# Design review: an antibody Fv against a DUF1330 protein

The starting design was a 226-residue antibody Fv set against a largely helical patch of a DUF1330 domain-containing protein from Gammaproteobacteria.

Target: MSLMIALIRVNSLVDFESYRAKVPATLEPYGGEIKFRAKNITTLVDENELGGFSQIALLRFPSQDDMNDWYASDAYQNLTKLRTSAGSFTMLGFNSC

Starting design: VH: QVQLVQSGAEVKKPGASVKVSCKAFGYTFTNHVIHWVRQAPGQGLEWVGWIIPFNGVTNYAQKFQGRVTMTRDTSISTAYMELSRLRSDDTAVYYCARRGEENFGFWIWGQGTMVTVSS VL: DIQMTQSPSSVSASVGDRVTIACRASESISNRLNWYQQRPGKAPQLLIYAASELGSGVPSRFSGSGSGTDFTLTINSLQPEDFATYYCQQSKGGRYTFGGGTKLEIK

Here is the predicted structure of the unmutated complex.
Amino acid sequence: MSLMIALIRVNSLVDFESYRAKVPATLEPYGGEIKFRAKNITTLVDENELGGFSQIALLRFPSQDDMNDWYASDAYQNLTKLRTSAGSFTMLGFNSC
Amino acid sequence: QVQLVQSGAEVKKPGASVKVSCKAFGYTFTNHVIHWVRQAPGQGLEWVGWIIPFNGVTNYAQKFQGRVTMTRDTSISTAYMELSRLRSDDTAVYYCARRGEENFGFWIWGQGTMVTVSS
Amino acid sequence: DIQMTQSPSSVSASVGDRVTIACRASESISNRLNWYQQRPGKAPQLLIYAASELGSGVPSRFSGSGSGTDFTLTINSLQPEDFATYYCQQSKGGRYTFGGGTKLEIK
Repeated sequence: MSLMIALIRVNSLVDFESYRAKVPATLEPYGGEIKFRAKNITTLVDENELGGFSQIALLRFPSQDDMNDWYASDAYQNLTKLRTSAGSFTMLGFNSC
Repeated sequence: QVQLVQSGAEVKKPGASVKVSCKAFGYTFTNHVIHWVRQAPGQGLEWVGWIIPFNGVTNYAQKFQGRVTMTRDTSISTAYMELSRLRSDDTAVYYCARRGEENFGFWIWGQGTMVTVSS
Repeated sequence: DIQMTQSPSSVSASVGDRVTIACRASESISNRLNWYQQRPGKAPQLLIYAASELGSGVPSRFSGSGSGTDFTLTINSLQPEDFATYYCQQSKGGRYTFGGGTKLEIK
């Protein structure tokens, strides 16, 4: 099992809502699912200097290979222009320990 | 109620093409992938491919590459599968399918479309 | 594409029996394995996804196990409605392959 966390500074709400509506279909063939989304209400400490992000999304994939295949897919990559206009994204993959 | 409704049965000659439609009801068509699966009489299930409706991106099983084309018309919430250069072993029921809301895997199936290829 | 080998091709059993069906992948597919039930003349119905997760409304007498290349569907205390054909399906890498099927017949 692999997790992906997106840390998002939203620049355009309209483009972000459009992007967010389209991501789920790109996940389906690769077994990806959105576990939750949340808004940032505070920063307790930021020693890694990730900066001011306003939202997160947590995605789960059956494996690291599935996550990598999803990210590299034409399905997802066709959204990256919209993603860039929607905001600034840091997308981090993790495996369970 | 989420539903997939397919076009009617087709009879074709070898060498022709067939185009099967799958109309989606009860959900936002662009939010889910549409898969196509076939089953020859008395035989097992065979995945043909999928299409992502919002951008038209497809993925086809190796066996069908070069003969199958999947398209959609988002204005009428309809997916299409076209199979060309038909031969008798393409005789099958063709299903469209979508995953369930809570479950991964194909939970929602169209009623199936019988395609018969005979001379 | 990844090949799925399903065994046995058919099995005869009685109501109340425990039945086990096997599925093997040609390479590791982690937990990307689904199981379907198909009654004659009907579209398939999802039973198990992610190797071991029950589909919505599926009775608890069905269970799935396995990871990697070897997978098992188990039906505990067989009921009359369980006589059908069963298919495994892999979904690794956004590509899909069904097993050849196992017909479960009444003895």

All structures and binding effects described here were computed, and none was measured. Binder residues carry the prefix HC or LC, for heavy or light chain, and numbering is sequential along each chain.

Target E28 and P29 lay at the center of the site. HC V33, HC R99 and HC F104 surrounded the glutamate. HC V33 and HC W50 lay against the proline, whose backbone took hydrogen bonds from LC R32, LC G94 and LC Y96. To one side, HC I52, HC F54 and HC V57 covered helical surface that included target T26, A75 and L79. This design was the first template, the best design so far on which each swap was made.

## HC H32Y + HC V33I

In CDR-H1, HC H32 grazed target A25 and E28, while HC V33 rested on A25, E28 and P29 and made a backbone hydrogen bond to E28. The swaps left the predicted hold on the target looser than the template's. HC I33 kept the packing without the hydrogen bond, HC Y32 brushed only A25, and HC F54 lost its packing there. Added bulk may have shifted the loop, though neither swap could be blamed alone.

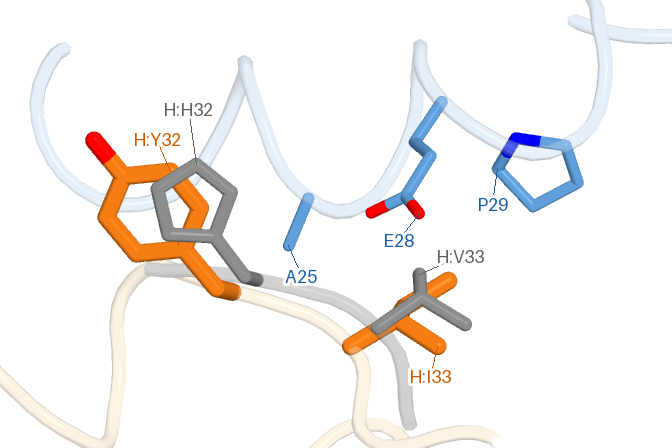
HC H32Y + HC V33I beside target A25, E28 and P29, with old side chains gray, new ones orange and target residues blue. Throughout, dashed lines are the polar contacts of just the one model drawn; only those that persist from model to model count as bonds in the text.

## LC Y96H

LC Y96, in CDR-L3, donated a hydrogen bond to the backbone of target P29. The computed effect of histidine on binding was strongly unfavorable. The variant could not be placed reliably on the target; perhaps a smaller, more polar ring suited this spot poorly.

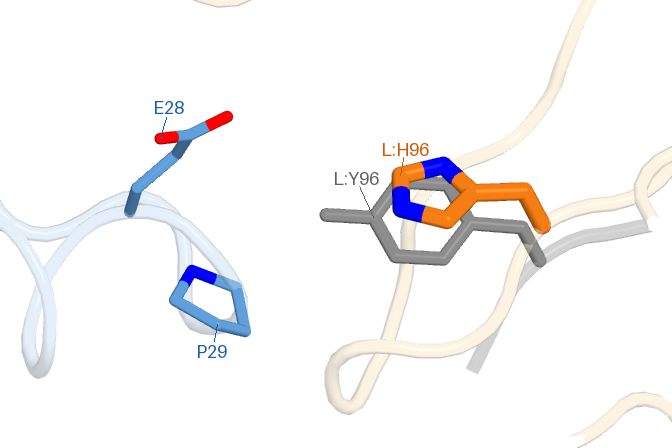
LC Y96H with target E28 and P29.

## HC H32Y + HC V33T

This design changed the same CDR-H1 pair over target A25, E28 and P29, now with threonine in place of valine. It was predicted to be far less able to bind, and had no dependable pose. Threonine trades one of valine's methyls for a hydroxyl, which may be costly against alanine and proline, but its share was not isolated.

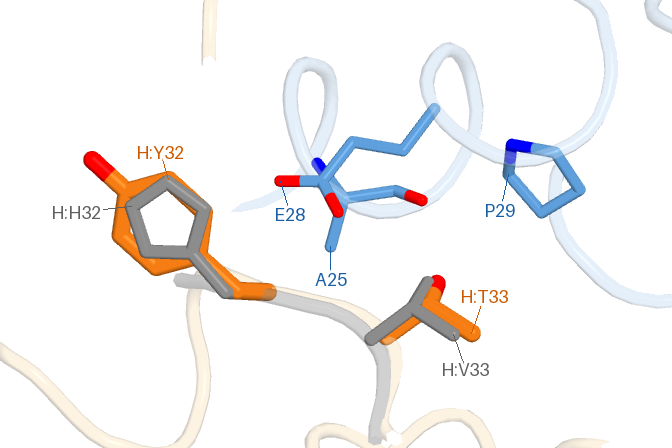
HC H32Y + HC V33T laid onto the template's pose, near target A25, E28 and P29.

## HC I52S + HC F104E

HC I52 in CDR-H2 met target A75, and HC F104 in CDR-H3 covered target E28 and G31. Predicted binding deteriorated sharply versus the template, with no clear placement. Serine may have given up useful nonpolar contact, glutamate may have been repelled by E28, or both.

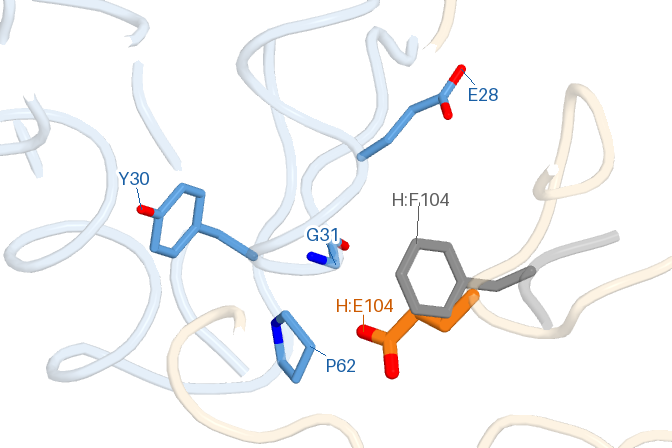
HC F104E overlaid on the template's pose, with target E28, Y30, G31 and P62.

## HC F104L + LC R32Y

HC F104 lay against target E28 and G31. LC R32, in CDR-L1, hydrogen-bonded to the backbone of target P29 and Y30, leaned on Y30, P62 and D66, and formed a salt bridge with D66. Together the swaps left the modelled hold much looser. No trustworthy contacts emerged. Losing the arginine's charge and hydrogen bonds was a plausible cause, though the leucine could have contributed.

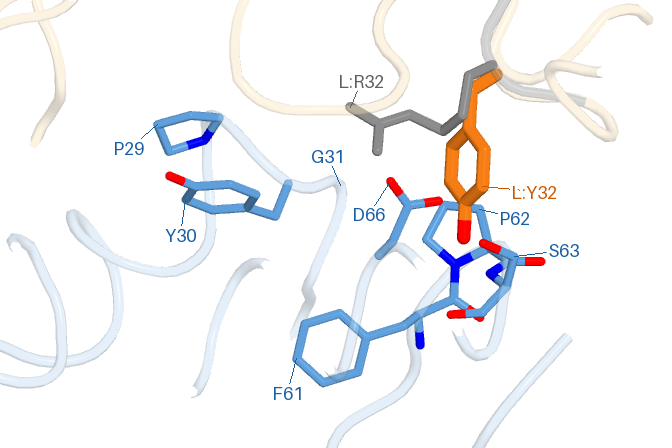
LC R32Y laid onto the template's pose, among target P29, Y30, G31, F61, P62, S63 and D66.

## HC V57K

HC V57, in CDR-H2, sat against target D74 and A75. Lysine's predicted effect was heavily unfavorable, and the pose was uncertain. Although D74 offered an opposite charge, a compact side chain may have mattered more than a possible salt bridge.

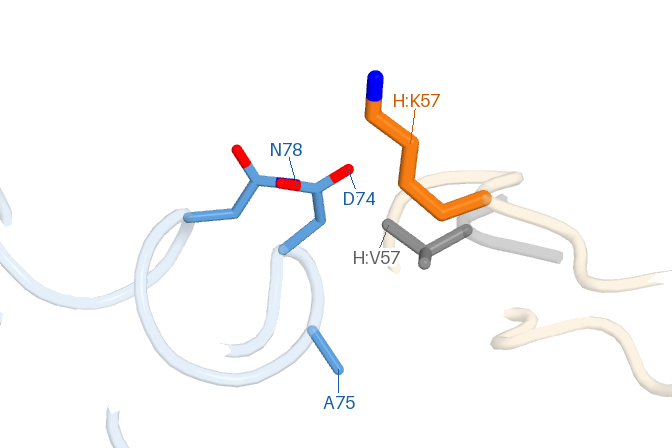
HC V57K overlaid on the template's pose, beside target D74, A75 and N78.

## HC W50Y

HC W50, in CDR-H2, pressed against target P29. The tyrosine variant was expected to be much less able to bind. It found no reliable pose. Proline packs well on aromatic faces, and the smaller ring probably could not replace the broad indole.

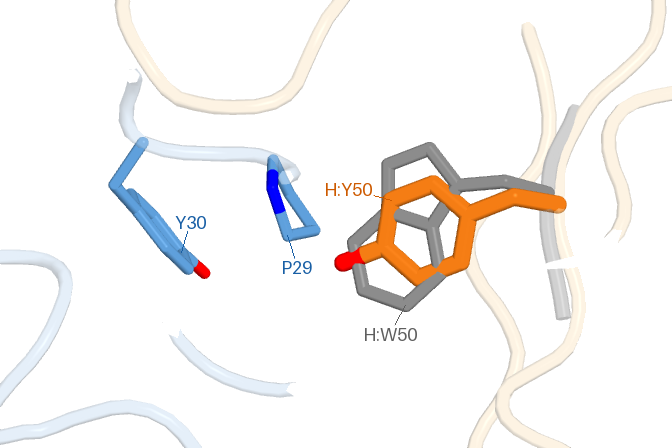
HC W50Y with target P29 and Y30.

## HC V57Y

Here tyrosine replaced the valine that touched target D74 and A75. Computed binding fell far below the template's, and the placement was unresolved. With the lysine result, this suggested little tolerance for large side chains.

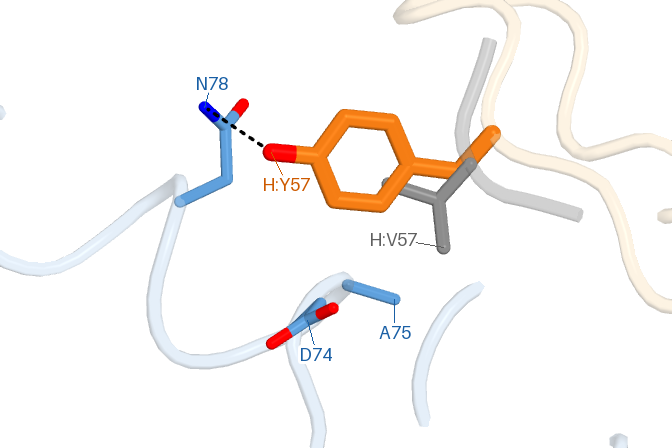
HC V57Y with target D74, A75 and N78.

## HC R99N

HC R99, in CDR-H3, lay along target E28 and formed a salt bridge with it. Asparagine left the predicted hold far looser, with no credible pose. The short amide may have been unable to reach the glutamate or fill the space beside it.

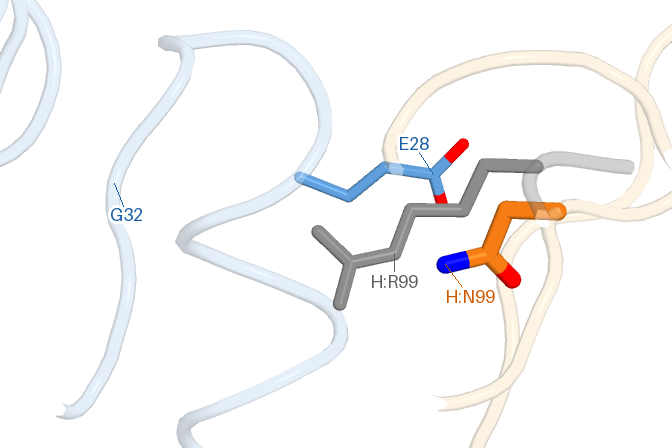
HC R99N with target E28 and G32.

## LC Y96L

Leucine replaced the tyrosine that bonded to the backbone of target P29. The computed effect on binding was about nil, and the template stayed. LC L96 made no lasting target contact, and HC V33 lost its backbone hydrogen bond to E28. Both bonds therefore seemed dispensable here. Given the histidine result, nonpolar bulk may have been what this position supplied.

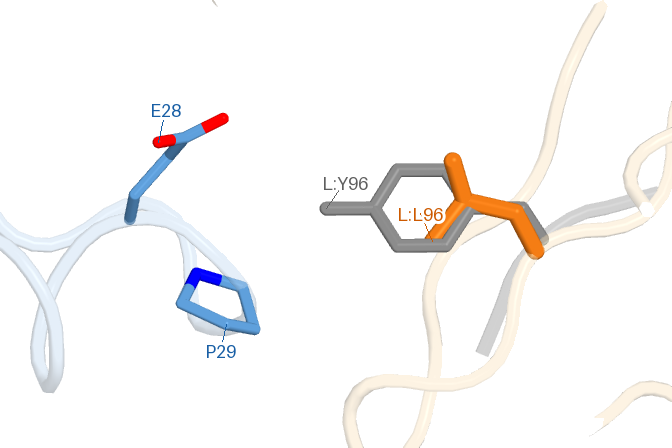
LC Y96L with target E28 and P29.

## HC I52N

This swap put an amide where isoleucine had met target A75. The variant was predicted to be far less able to bind and could not be positioned with confidence. Alanine's methyl offers no hydrogen-bond partner, so a nonpolar neighbor probably suited it better.

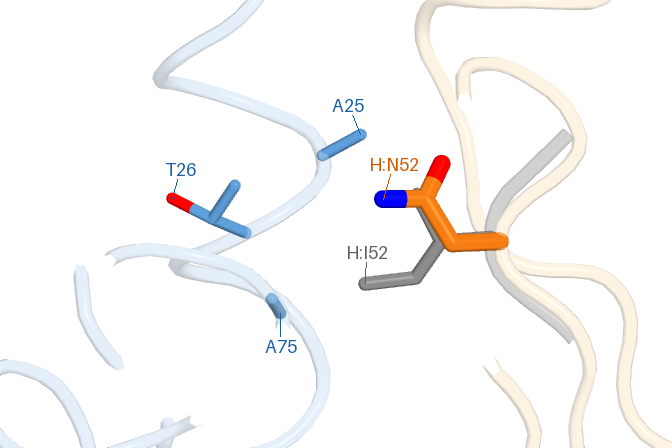
HC I52N laid onto the template's pose, near target A25, T26 and A75.

## LC G94L

LC G94, in CDR-L3, made a backbone-to-backbone hydrogen bond with target P29. With leucine, modelled binding deteriorated greatly and no firm pose remained. The loop may have needed glycine's conformational freedom, or lacked room for a side chain.

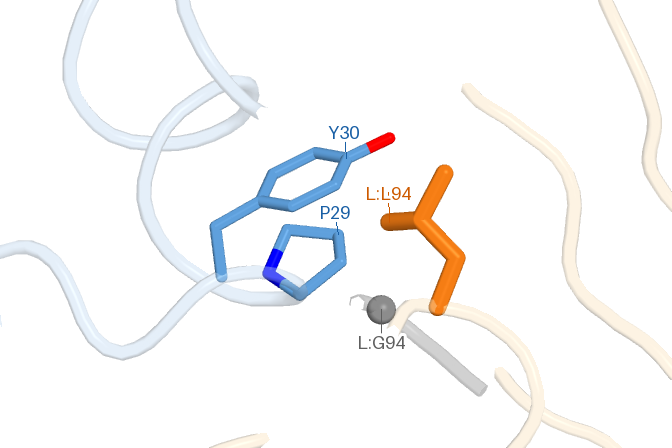
LC G94L overlaid on the template's pose, with target P29 and Y30.

## HC N31D + HC F104G

HC N31, in CDR-H1, skimmed target A21, P24 and A25, while HC F104 covered E28 and G31. The swaps left the predicted hold tighter, and this design became the template. HC D31 skimmed only A21 and A25, and HC G104 had no consistent target contact, so the contacts did not explain the gain. Removing the ring may have let CDR-H3 settle differently, but neither swap was tested alone.

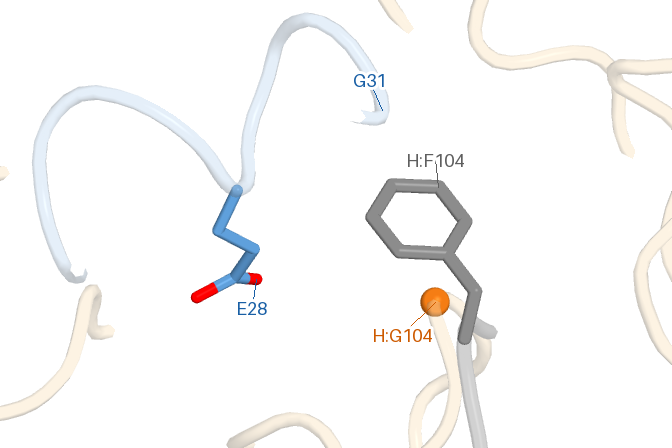
HC F104G with target E28 and G31.

## HC R99H

In the new template, HC R99 still lay against target E28 but lacked the salt bridge. Histidine's predicted effect was favorable, and the swap was carried forward. HC H99 kept the packing, while HC H32 gained both packing and a hydrogen bond with E28, and HC V33 stopped packing against it. A compact ring may have filled space that asparagine could not while letting HC H32 engage, although those two swaps were made on different templates.

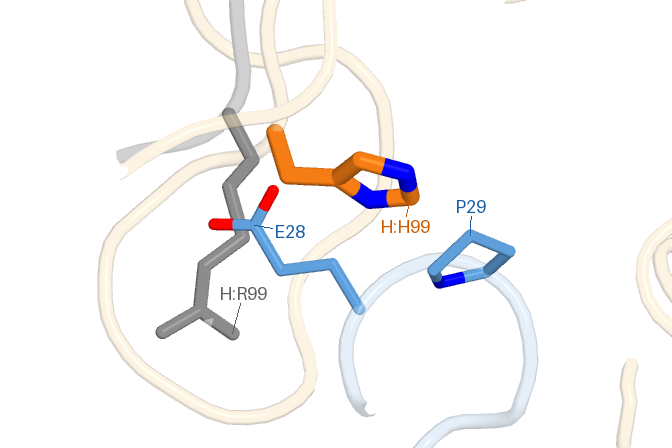
HC R99H with target E28 and P29.

## HC W50M

Methionine replaced the tryptophan over target P29. This variant was expected to be much less able to bind. HC M50 still touched P29 and HC V33 regained packing on E28, but LC Y96 lost its hydrogen bond to P29. Since that bond had earlier seemed dispensable, losing the rigid, flat indole was the likelier cause.

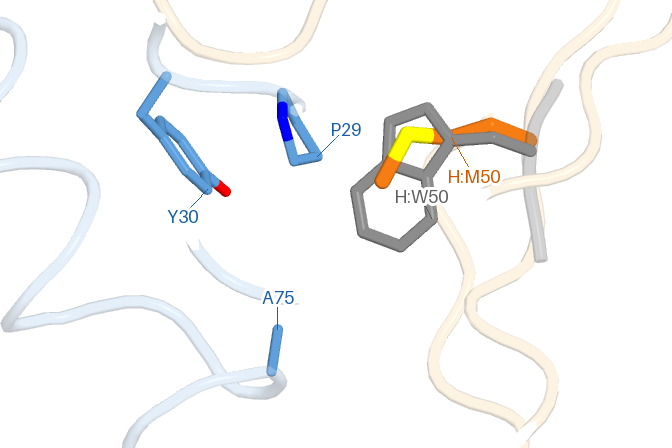
HC W50M with target P29, Y30 and A75.

## HC V33I

HC V33 now rested on target P29 and kept its backbone hydrogen bond to E28. With isoleucine as the only swap, predicted binding deteriorated steeply versus the template. HC I33 retained both interactions and added packing on A25, so the contacts did not account for the loss. The extra carbon may have strained a close fit.

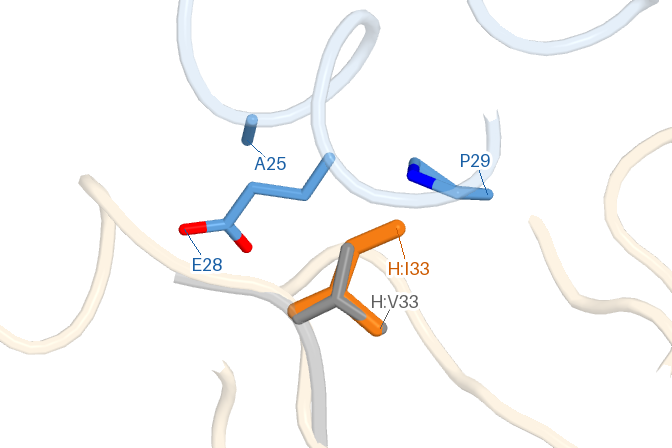
HC V33I with target A25, E28 and P29.

## HC N55D

HC N55, in CDR-H2, lightly touched target A75 and N78. Aspartate left the modelled hold tighter and joined the template. HC D55 brushed only N78, with no new contact to explain the result. Longer-range electrostatics or a change in loop preference may have contributed.

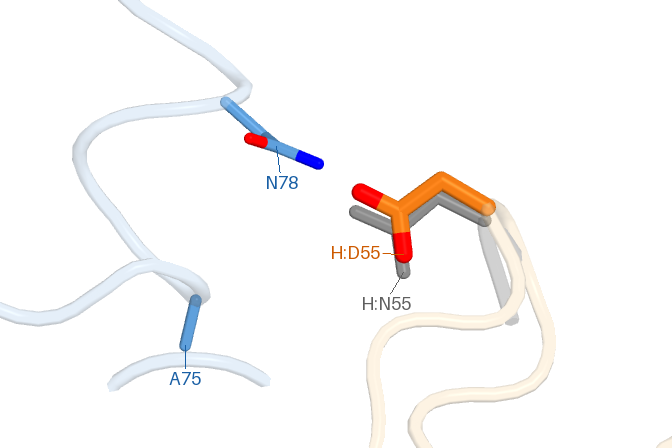
HC N55D with target A75 and N78.

## HC W50S

This swap cut the tryptophan against target P29 down to serine. Its computed effect was strongly unfavorable, with no dependable placement. Serine presumably left the proline without a surface to rest on.

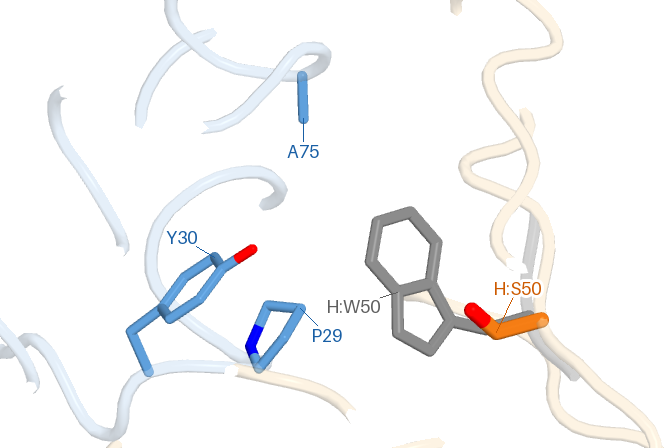
HC W50S with target P29, Y30 and A75.

## The final design and what the target favored

The best design carried HC N31D + HC N55D + HC R99H + HC F104G. It was predicted to bind far better than the start, with a confidently modelled interface.

Final design: VH: QVQLVQSGAEVKKPGASVKVSCKAFGYTFTDHVIHWVRQAPGQGLEWVGWIIPFDGVTNYAQKFQGRVTMTRDTSISTAYMELSRLRSDDTAVYYCARHGEENGGFWIWGQGTMVTVSS VL: DIQMTQSPSSVSASVGDRVTIACRASESISNRLNWYQQRPGKAPQLLIYAASELGSGVPSRFSGSGSGTDFTLTINSLQPEDFATYYCQQSKGGRYTFGGGTKLEIK

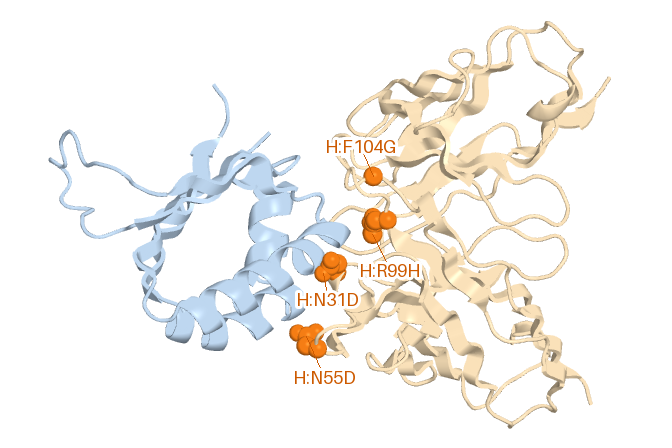
The whole final complex, with the target pale blue, the binder pale orange and side chains that differ from the start as orange spheres.

The predictions favored a close fit around target E28 and P29: tryptophan at HC 50 and valine at HC 33 against the proline, and histidines at HC 32 and HC 99 against the glutamate. Nonpolar side chains covered the neighboring helical surface, with HC I52 on target T26 and A75, HC F54 on K22, A25, T26 and L79, and compact HC V57 on D74.

On the light chain, the favored model kept LC R32 bonded to the backbone of target P29 and Y30, and showed LC K92 in a salt bridge with target D65. Glycine was preferred to leucine at LC 94, while LC 96 accepted tyrosine or leucine. Aspartate was favored at the rim at HC 55, whereas HC D31 and HC G104 were supported only as a pair.

The predictions argued against replacing HC W50, enlarging HC V33 or HC V57, and placing asparagine at HC 52 or HC 99 or histidine at LC 96. They favored preserving the fit of this core over simply adding contacts.